A binder for this site on a Streptomyces DinB family protein had two kinds of chemistry to satisfy: aromatic and aliphatic side chains on helices and strands, and an adjoining loop rich in charges and exposed backbone. All structures and binding changes described here were predicted by computation, and none was measured.

Target sequence: MADDRASLTSFLDYQRATLAMKCQGLTGEQLKQKAIPTSGLTLLGLIRHAASIERSWFRFALGAEDVRSLWPGEVDGTSAEFHVEDADVDEAFGVWREECVRARAVASSFASLDDTVNCGGVTISLRYVLTHMIEEYARHNGHADLLREAIDGAVGE

Starting minibinder, 76 residues: SMVDSVKRLLRRKARELEKLAAKMKKSKEAQKVYKNAQKKVKETLAGDDESALQKMTMFVEPVIGIFRHQYVLMNL

Predicted starting complex, target first:
Amino acid sequence: MADDRASLTSFLDYQRATLAMKCQGLTGEQLKQKAIPTSGLTLLGLIRHAASIERSWFRFALGAEDVRSLWPGEVDGTSAEFHVEDADVDEAFGVWREECVRARAVASSFASLDDTVNCGGVTISLRYVLTHMIEEYARHNGHADLLREAIDGAVGE
Amino acid sequence: SMVDSVKRLLRRKARELEKLAAKMKKSKEAQKVYKNAQKKVKETLAGDDESALQKMTMFVEPVIGIFRHQYVLMNL
């Protein structure tokens, strides 16, 4: 990857694909499993969280789109997106994939990585958002690695 | 209700932003951003407009992210 935008975009897409790969071949029950005893995280919760942050950082912040939260509010002291007991698995993946499509479109509308928006009184660039999203996915892909291993013993991939 | 649920989430995020801003008192820029965000959050919480409450939650999120980023770097 010779140029900066291609490198950041490619790395973000790699991270998106990695999260999807960690969810492959599992049942809905397994995707909803709180597989690490000290954590309420689930693979499906991570998918829903990914969709939410795609919408928040790309569409709402960079795109200034008039959109609402995907899974609004909180349940039992945690953000509703992580409350997956009654979630529809196909819906969650479908929503996430659509948010990624919309996020790529927003990113494409910026002529330069260094173009900025003002969100909440802070100035943020496309470069910052791409970098932040790579960080978000990398952290959560680490969580997904451990969750998957705890569910069925699969390591690395 | 959904309104109450979204208000609880927004209040939680507002408390997180408040804690970060308190750790950044020397930054005039951070204090200005925080005061503006606090004003908007308070105004939105005073009503029961679910759509506005949801959007305010999304509004605060990038501010929290950037403040957290700046705070961590200040403490290296």

Binder helix 1 initially ran along target loop residues P72, G73 and E74, while helix 2 touched target G121 and V122. Helix 3 stretched from target R68 across F60 and W57 to Y128. Each mutant was made from and compared with the best design so far, termed the parent.

Relative to the parent, M2L with K55I did not appreciably alter the predicted association, and neither swap was kept. Binder I55 exchanged a salt bridge to target D66 for packing against target F60 and R68, which may have compensated. Binder L2 only grazed target P72, where methionine had rested.

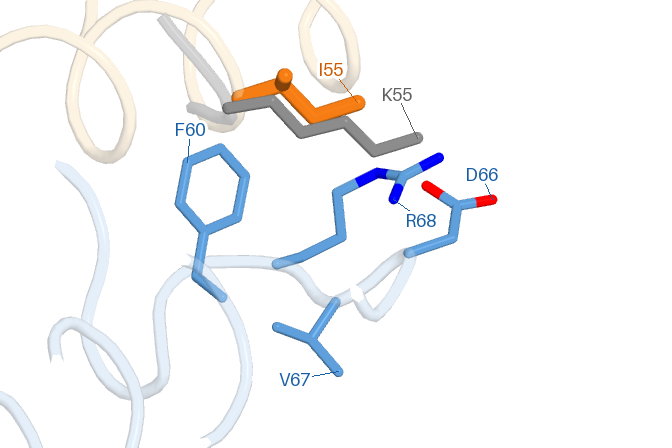
K55I beside target F60, D66 and R68, with the old side chain gray, the new one orange and target residues blue. Only one of the repeated predictions is pictured each time, with dashes for its possible hydrogen bonds; the description keeps to bonds found in a majority of the models.

When the binder took on V6W and V63E, its predicted engagement was severely impaired. Binder V6 had rested on target P72, and V63 had skirted target C119, G120 and V122. The mutant could not be placed reliably, so crowding by tryptophan and burial of the glutamate charge remained conjectures.

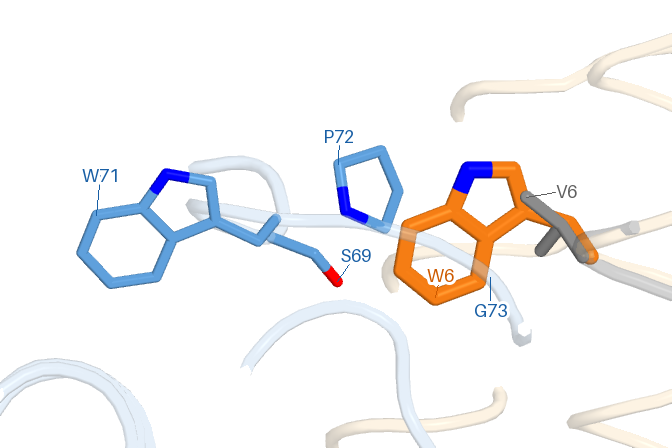
V6W overlaid on the parent's pose, near target W71, P72 and G73.

The R8Y and F59Y mutant was expected to bind less tightly than the parent. Binder Y8 still touched target E74 but lacked arginine's salt bridge, while Y59 retained phenylalanine's contacts with target F60 and G120. Either a ring beside the acidic loop or a hydroxyl near the nonpolar patch could have been responsible.

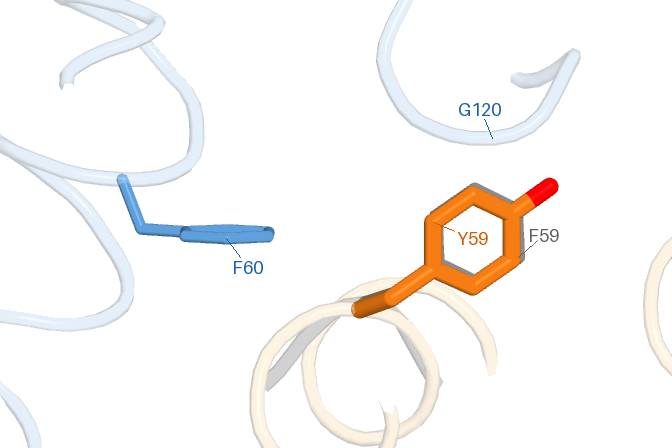
F59Y beside target F60 and G120.

Modelled binding by the L9I and V63P mutant trailed far behind that of the parent. Binder L9 had lain against target G73, but no dependable arrangement emerged for the mutant. Proline lacks a backbone amide hydrogen, and a second one directly after binder P62 plausibly disrupted helix 3.

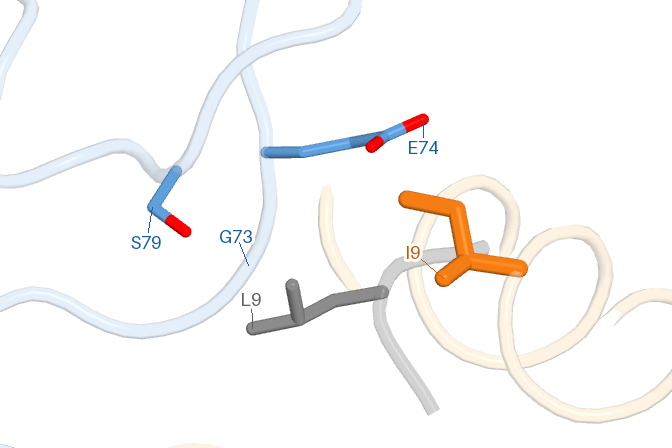
L9I superimposed on the parent's pose, near target G73, E74 and S79.

S5A and R8Y in the binder weakened predicted binding. Position 5 still hydrogen-bonded to the backbone of target E74, whereas Y8 again forfeited the salt bridge. The shared setback cast suspicion on tyrosine at position 8, although it was never tested alone. The starting design remained the parent.

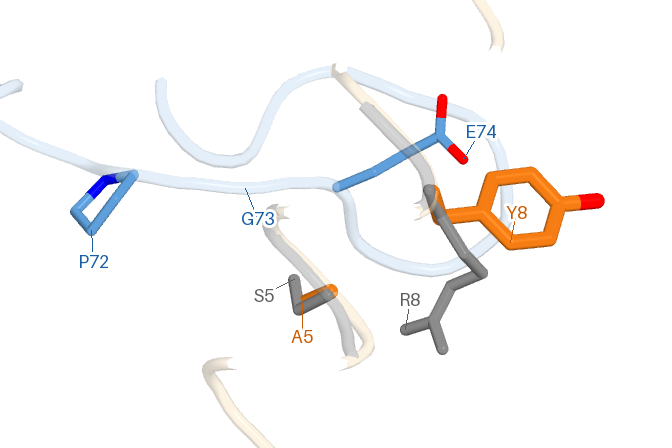
S5A and R8Y beside target P72, G73 and E74.

F59L with H69R merited a look, as it improved computed binding, and this mutant became the parent. Binder L59 preserved the contacts with target F60 and G120. Binder R69 kept histidine's hydrogen bond and packing with target Y128 and added a salt bridge to target E135, while binder R12 gained a hydrogen bond to the target G77 backbone. Arginine's reach and charge may have helped, but the two swaps were not separated.

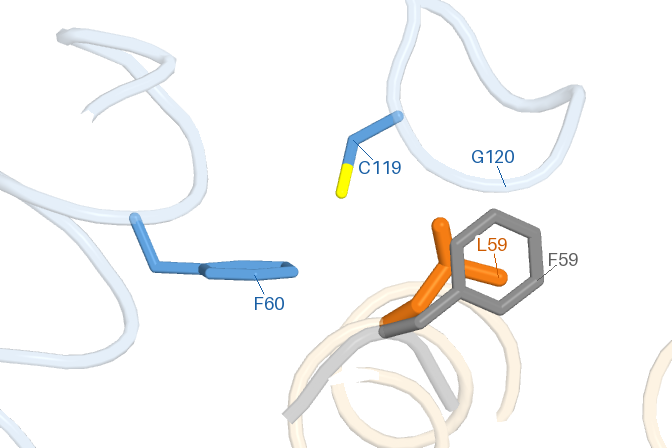
F59L beside target F60, C119 and G120.

Compared with the new parent, L9A with R12L left the modelled association about the same and was not retained. Binder A9 still met target G73, but L12 gave up the salt bridge to target E74 and the hydrogen bond to G77. Those polar links apparently contributed little, perhaps because water competed for them.

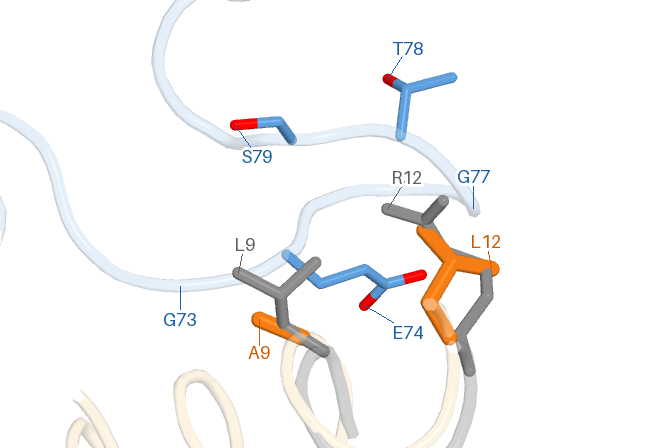
R12L and L9A near target G73, E74, G77 and T78.

With S51D and R68K, the binder's engagement was predicted to be preserved, and the parent stood. Binder D51 added a salt bridge to serine's contact with target R68, but binder K55 now lay close to that same positive charge, possibly offsetting the gain. The binder's own residue 68 made no lasting target contact in either form.

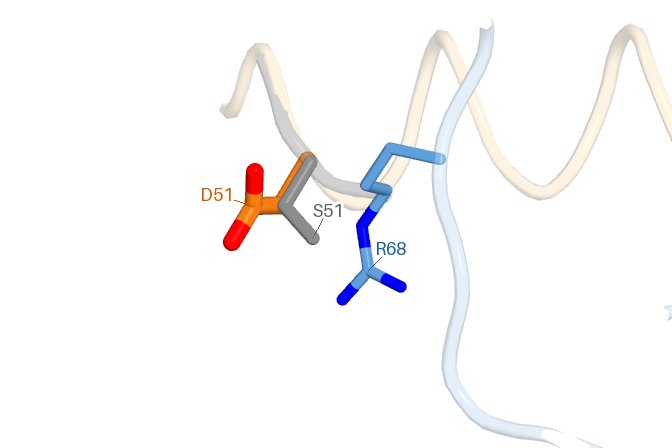
S51D beside target R68.

The R8K and Q54L mutant was predicted to bind far less tightly than the parent. Binder K8 lost the salt bridge to target E74. Binder L54 kept a backbone hydrogen bond to target S69 and contact with R68 and P72, but no longer nestled against S69. Leucine may have suited this polar loop poorly, though the contacts did not fully explain so large a loss.

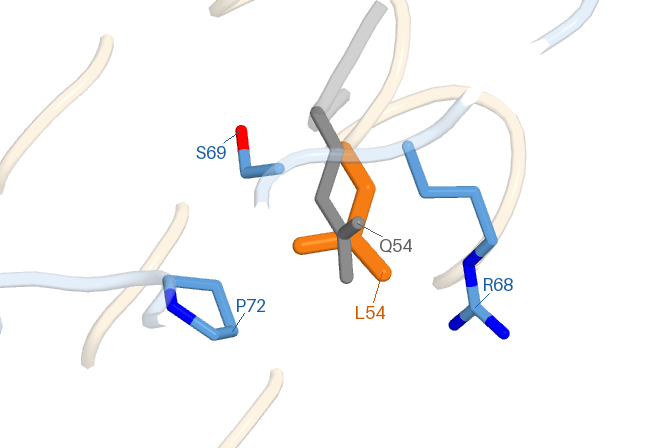
Q54L beside target R68, S69 and P72.

Computed binding by the R8S and R69F mutant resembled that of the parent, which was retained. Binder S8 replaced the salt bridge to target E74 with a hydrogen bond. Binder F69 lay against target Y128 without arginine's hydrogen bond or its bridge to target E135. Neither ion pair therefore appeared essential.

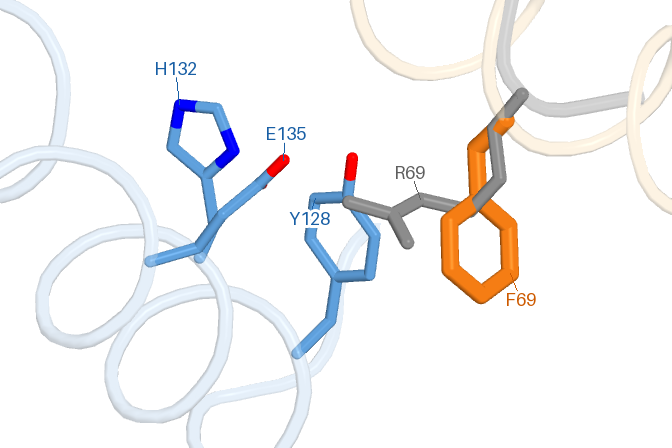
R69F near target Y128, H132 and E135.

K55V and I66D in the binder greatly weakened predicted binding, leaving no trustworthy pose. In the parent, K55 had touched target F60 and paired with D66, while binder I66 sat among target V122, I124 and Y128. An earlier mutant had tolerated isoleucine at 55, so the likelier cause was the cost of stripping water from aspartate in a nonpolar patch.

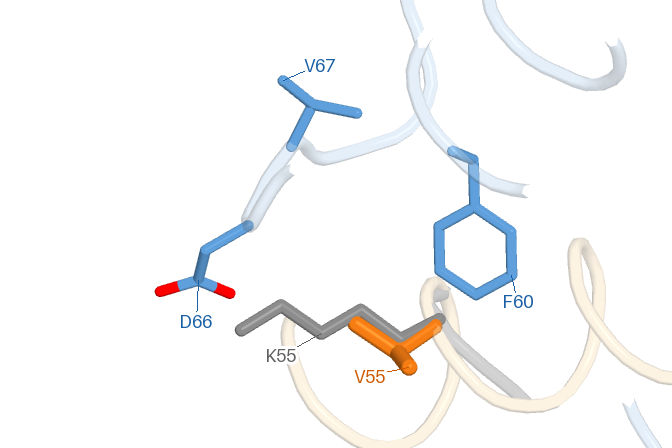
K55V overlaid on the parent's pose, near target F60, D66 and V67.

R8N with I66L merited a look, as it scarcely moved computed binding, though it was not carried forward. Binder L66 covered target V122, I124 and Y128 as isoleucine had, suggesting that nonpolar character mattered more than branching. Binder N8 touched target E74 without a salt bridge, so loss of that bridge alone seemed unlikely to explain the earlier setbacks.

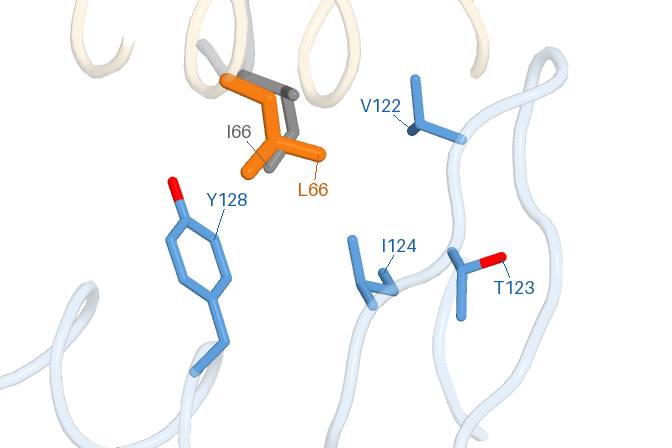
I66L beside target V122, I124 and Y128.

Relative to the parent, P62I with G65S strengthened the predicted association, and both swaps were carried forward. Binder P62 had contacted target W57 and C119, whereas I62 lay against W57 and F60. Binder G65 had only brushed target Y128, but S65 reached target W57, as binder I66 now did too. Fuller coverage of the aromatic rings probably helped, and replacing proline and glycine may also have steadied the helix. Neither swap could be credited alone.

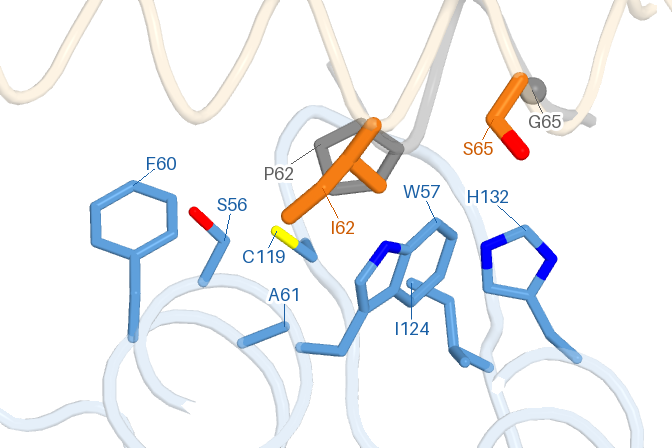
P62I and G65S near target W57, F60, C119 and I124.

When this parent took on L59H and S65A, its modelled engagement was essentially preserved, and the swaps were dropped. Binder H59 stayed against target F60 and G120, trading contact with target C119 for a hydrogen bond to the G120 backbone. Binder A65 still met target W57, implying that the serine hydroxyl was dispensable.

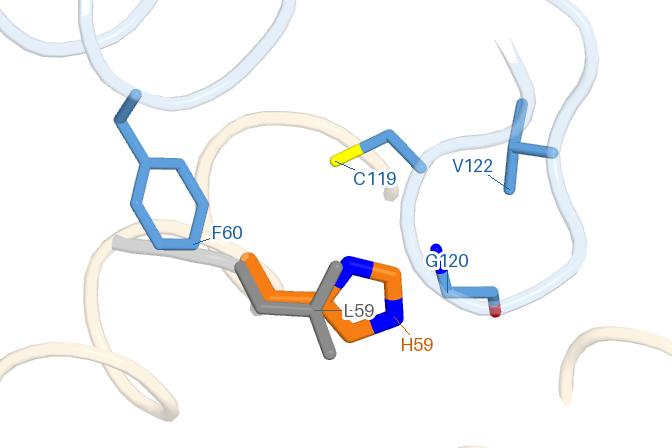
L59H beside target F60, C119, G120 and V122.

The V33I and S51Y mutant was expected to bind about as tightly as the parent and did not replace it. Binder I33 touched target G121 as well as V122. Binder Y51 spread across target D66, V67 and R68, hydrogen-bonding to D66 and V67 instead of R68. The added contacts brought no evident benefit, perhaps because these loop groups were already well hydrated.

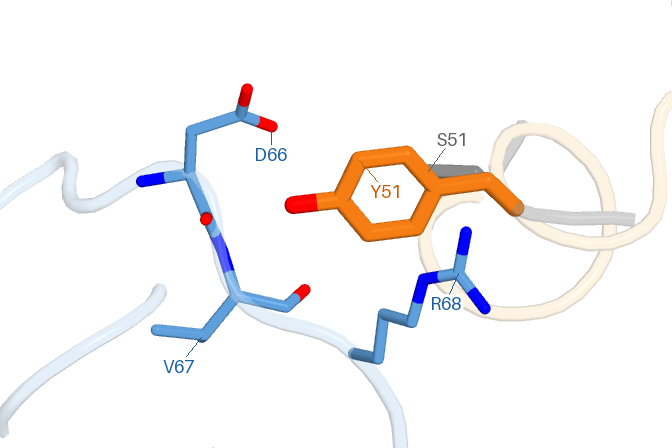
S51Y beside target D66, V67 and R68.

Predicted binding by the L9G and L59M mutant resembled that of the parent, which again stood. Binder G9 largely withdrew from target G73 and E74, and binder R8 lost its hold on E74. Binder M59 kept leucine's contacts with target F60 and G120, while target C119 now met binder I62. This part of helix 1 again seemed forgiving.

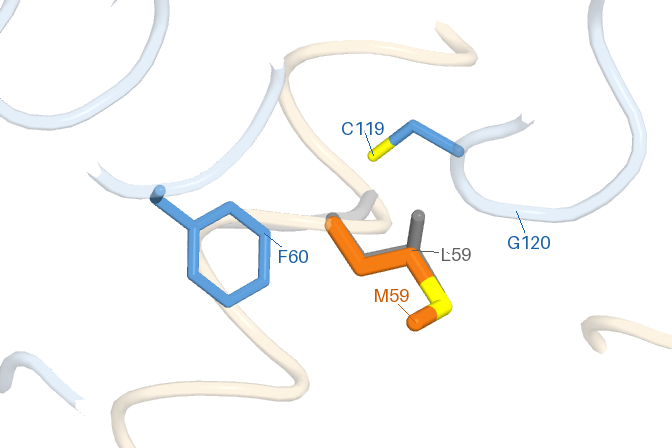
L59M beside target F60, C119 and G120.

The best design overall carried F59L, P62I, G65S and H69R. It was predicted to bind far better than the starting design, with a confidently modelled interface.

Final sequence: SMVDSVKRLLRRKARELEKLAAKMKKSKEAQKVYKNAQKKVKETLAGDDESALQKMTMLVEIVISIFRRQYVLMNL

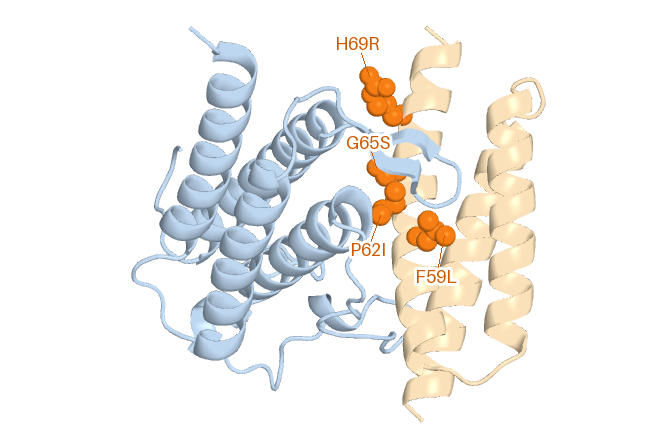
The final complex, with the target pale blue, the binder pale orange and the side chains changed from the start as orange spheres.

Taken together, the predictions favored a regular helix 3 presenting a nonpolar face to target W57, F60, V122, I124 and Y128. Binder M58, which was never varied, lay against target F60. Isoleucine at 62, accompanied by a small serine or alanine at 65, covered target W57, and position 66 suited isoleucine or leucine. Position 59 accepted leucine, methionine or histidine. Position 69 accepted arginine or phenylalanine against target Y128, and its salt bridge to target E135 was absent from the final model.

Along the target loop, the predictions favored keeping binder Q54 beside target S69 and a compact V6 on target P72. They tolerated smaller residues at binder positions 8, 9 and 12 and did not reward extra polar contacts at 51. Because swaps came in pairs, individual liabilities remained inferences. The combinations to avoid were those placing an acid at 63 or 66, proline at 63, tryptophan at 6, tyrosine at 8, or leucine at 54 together with lysine at 8.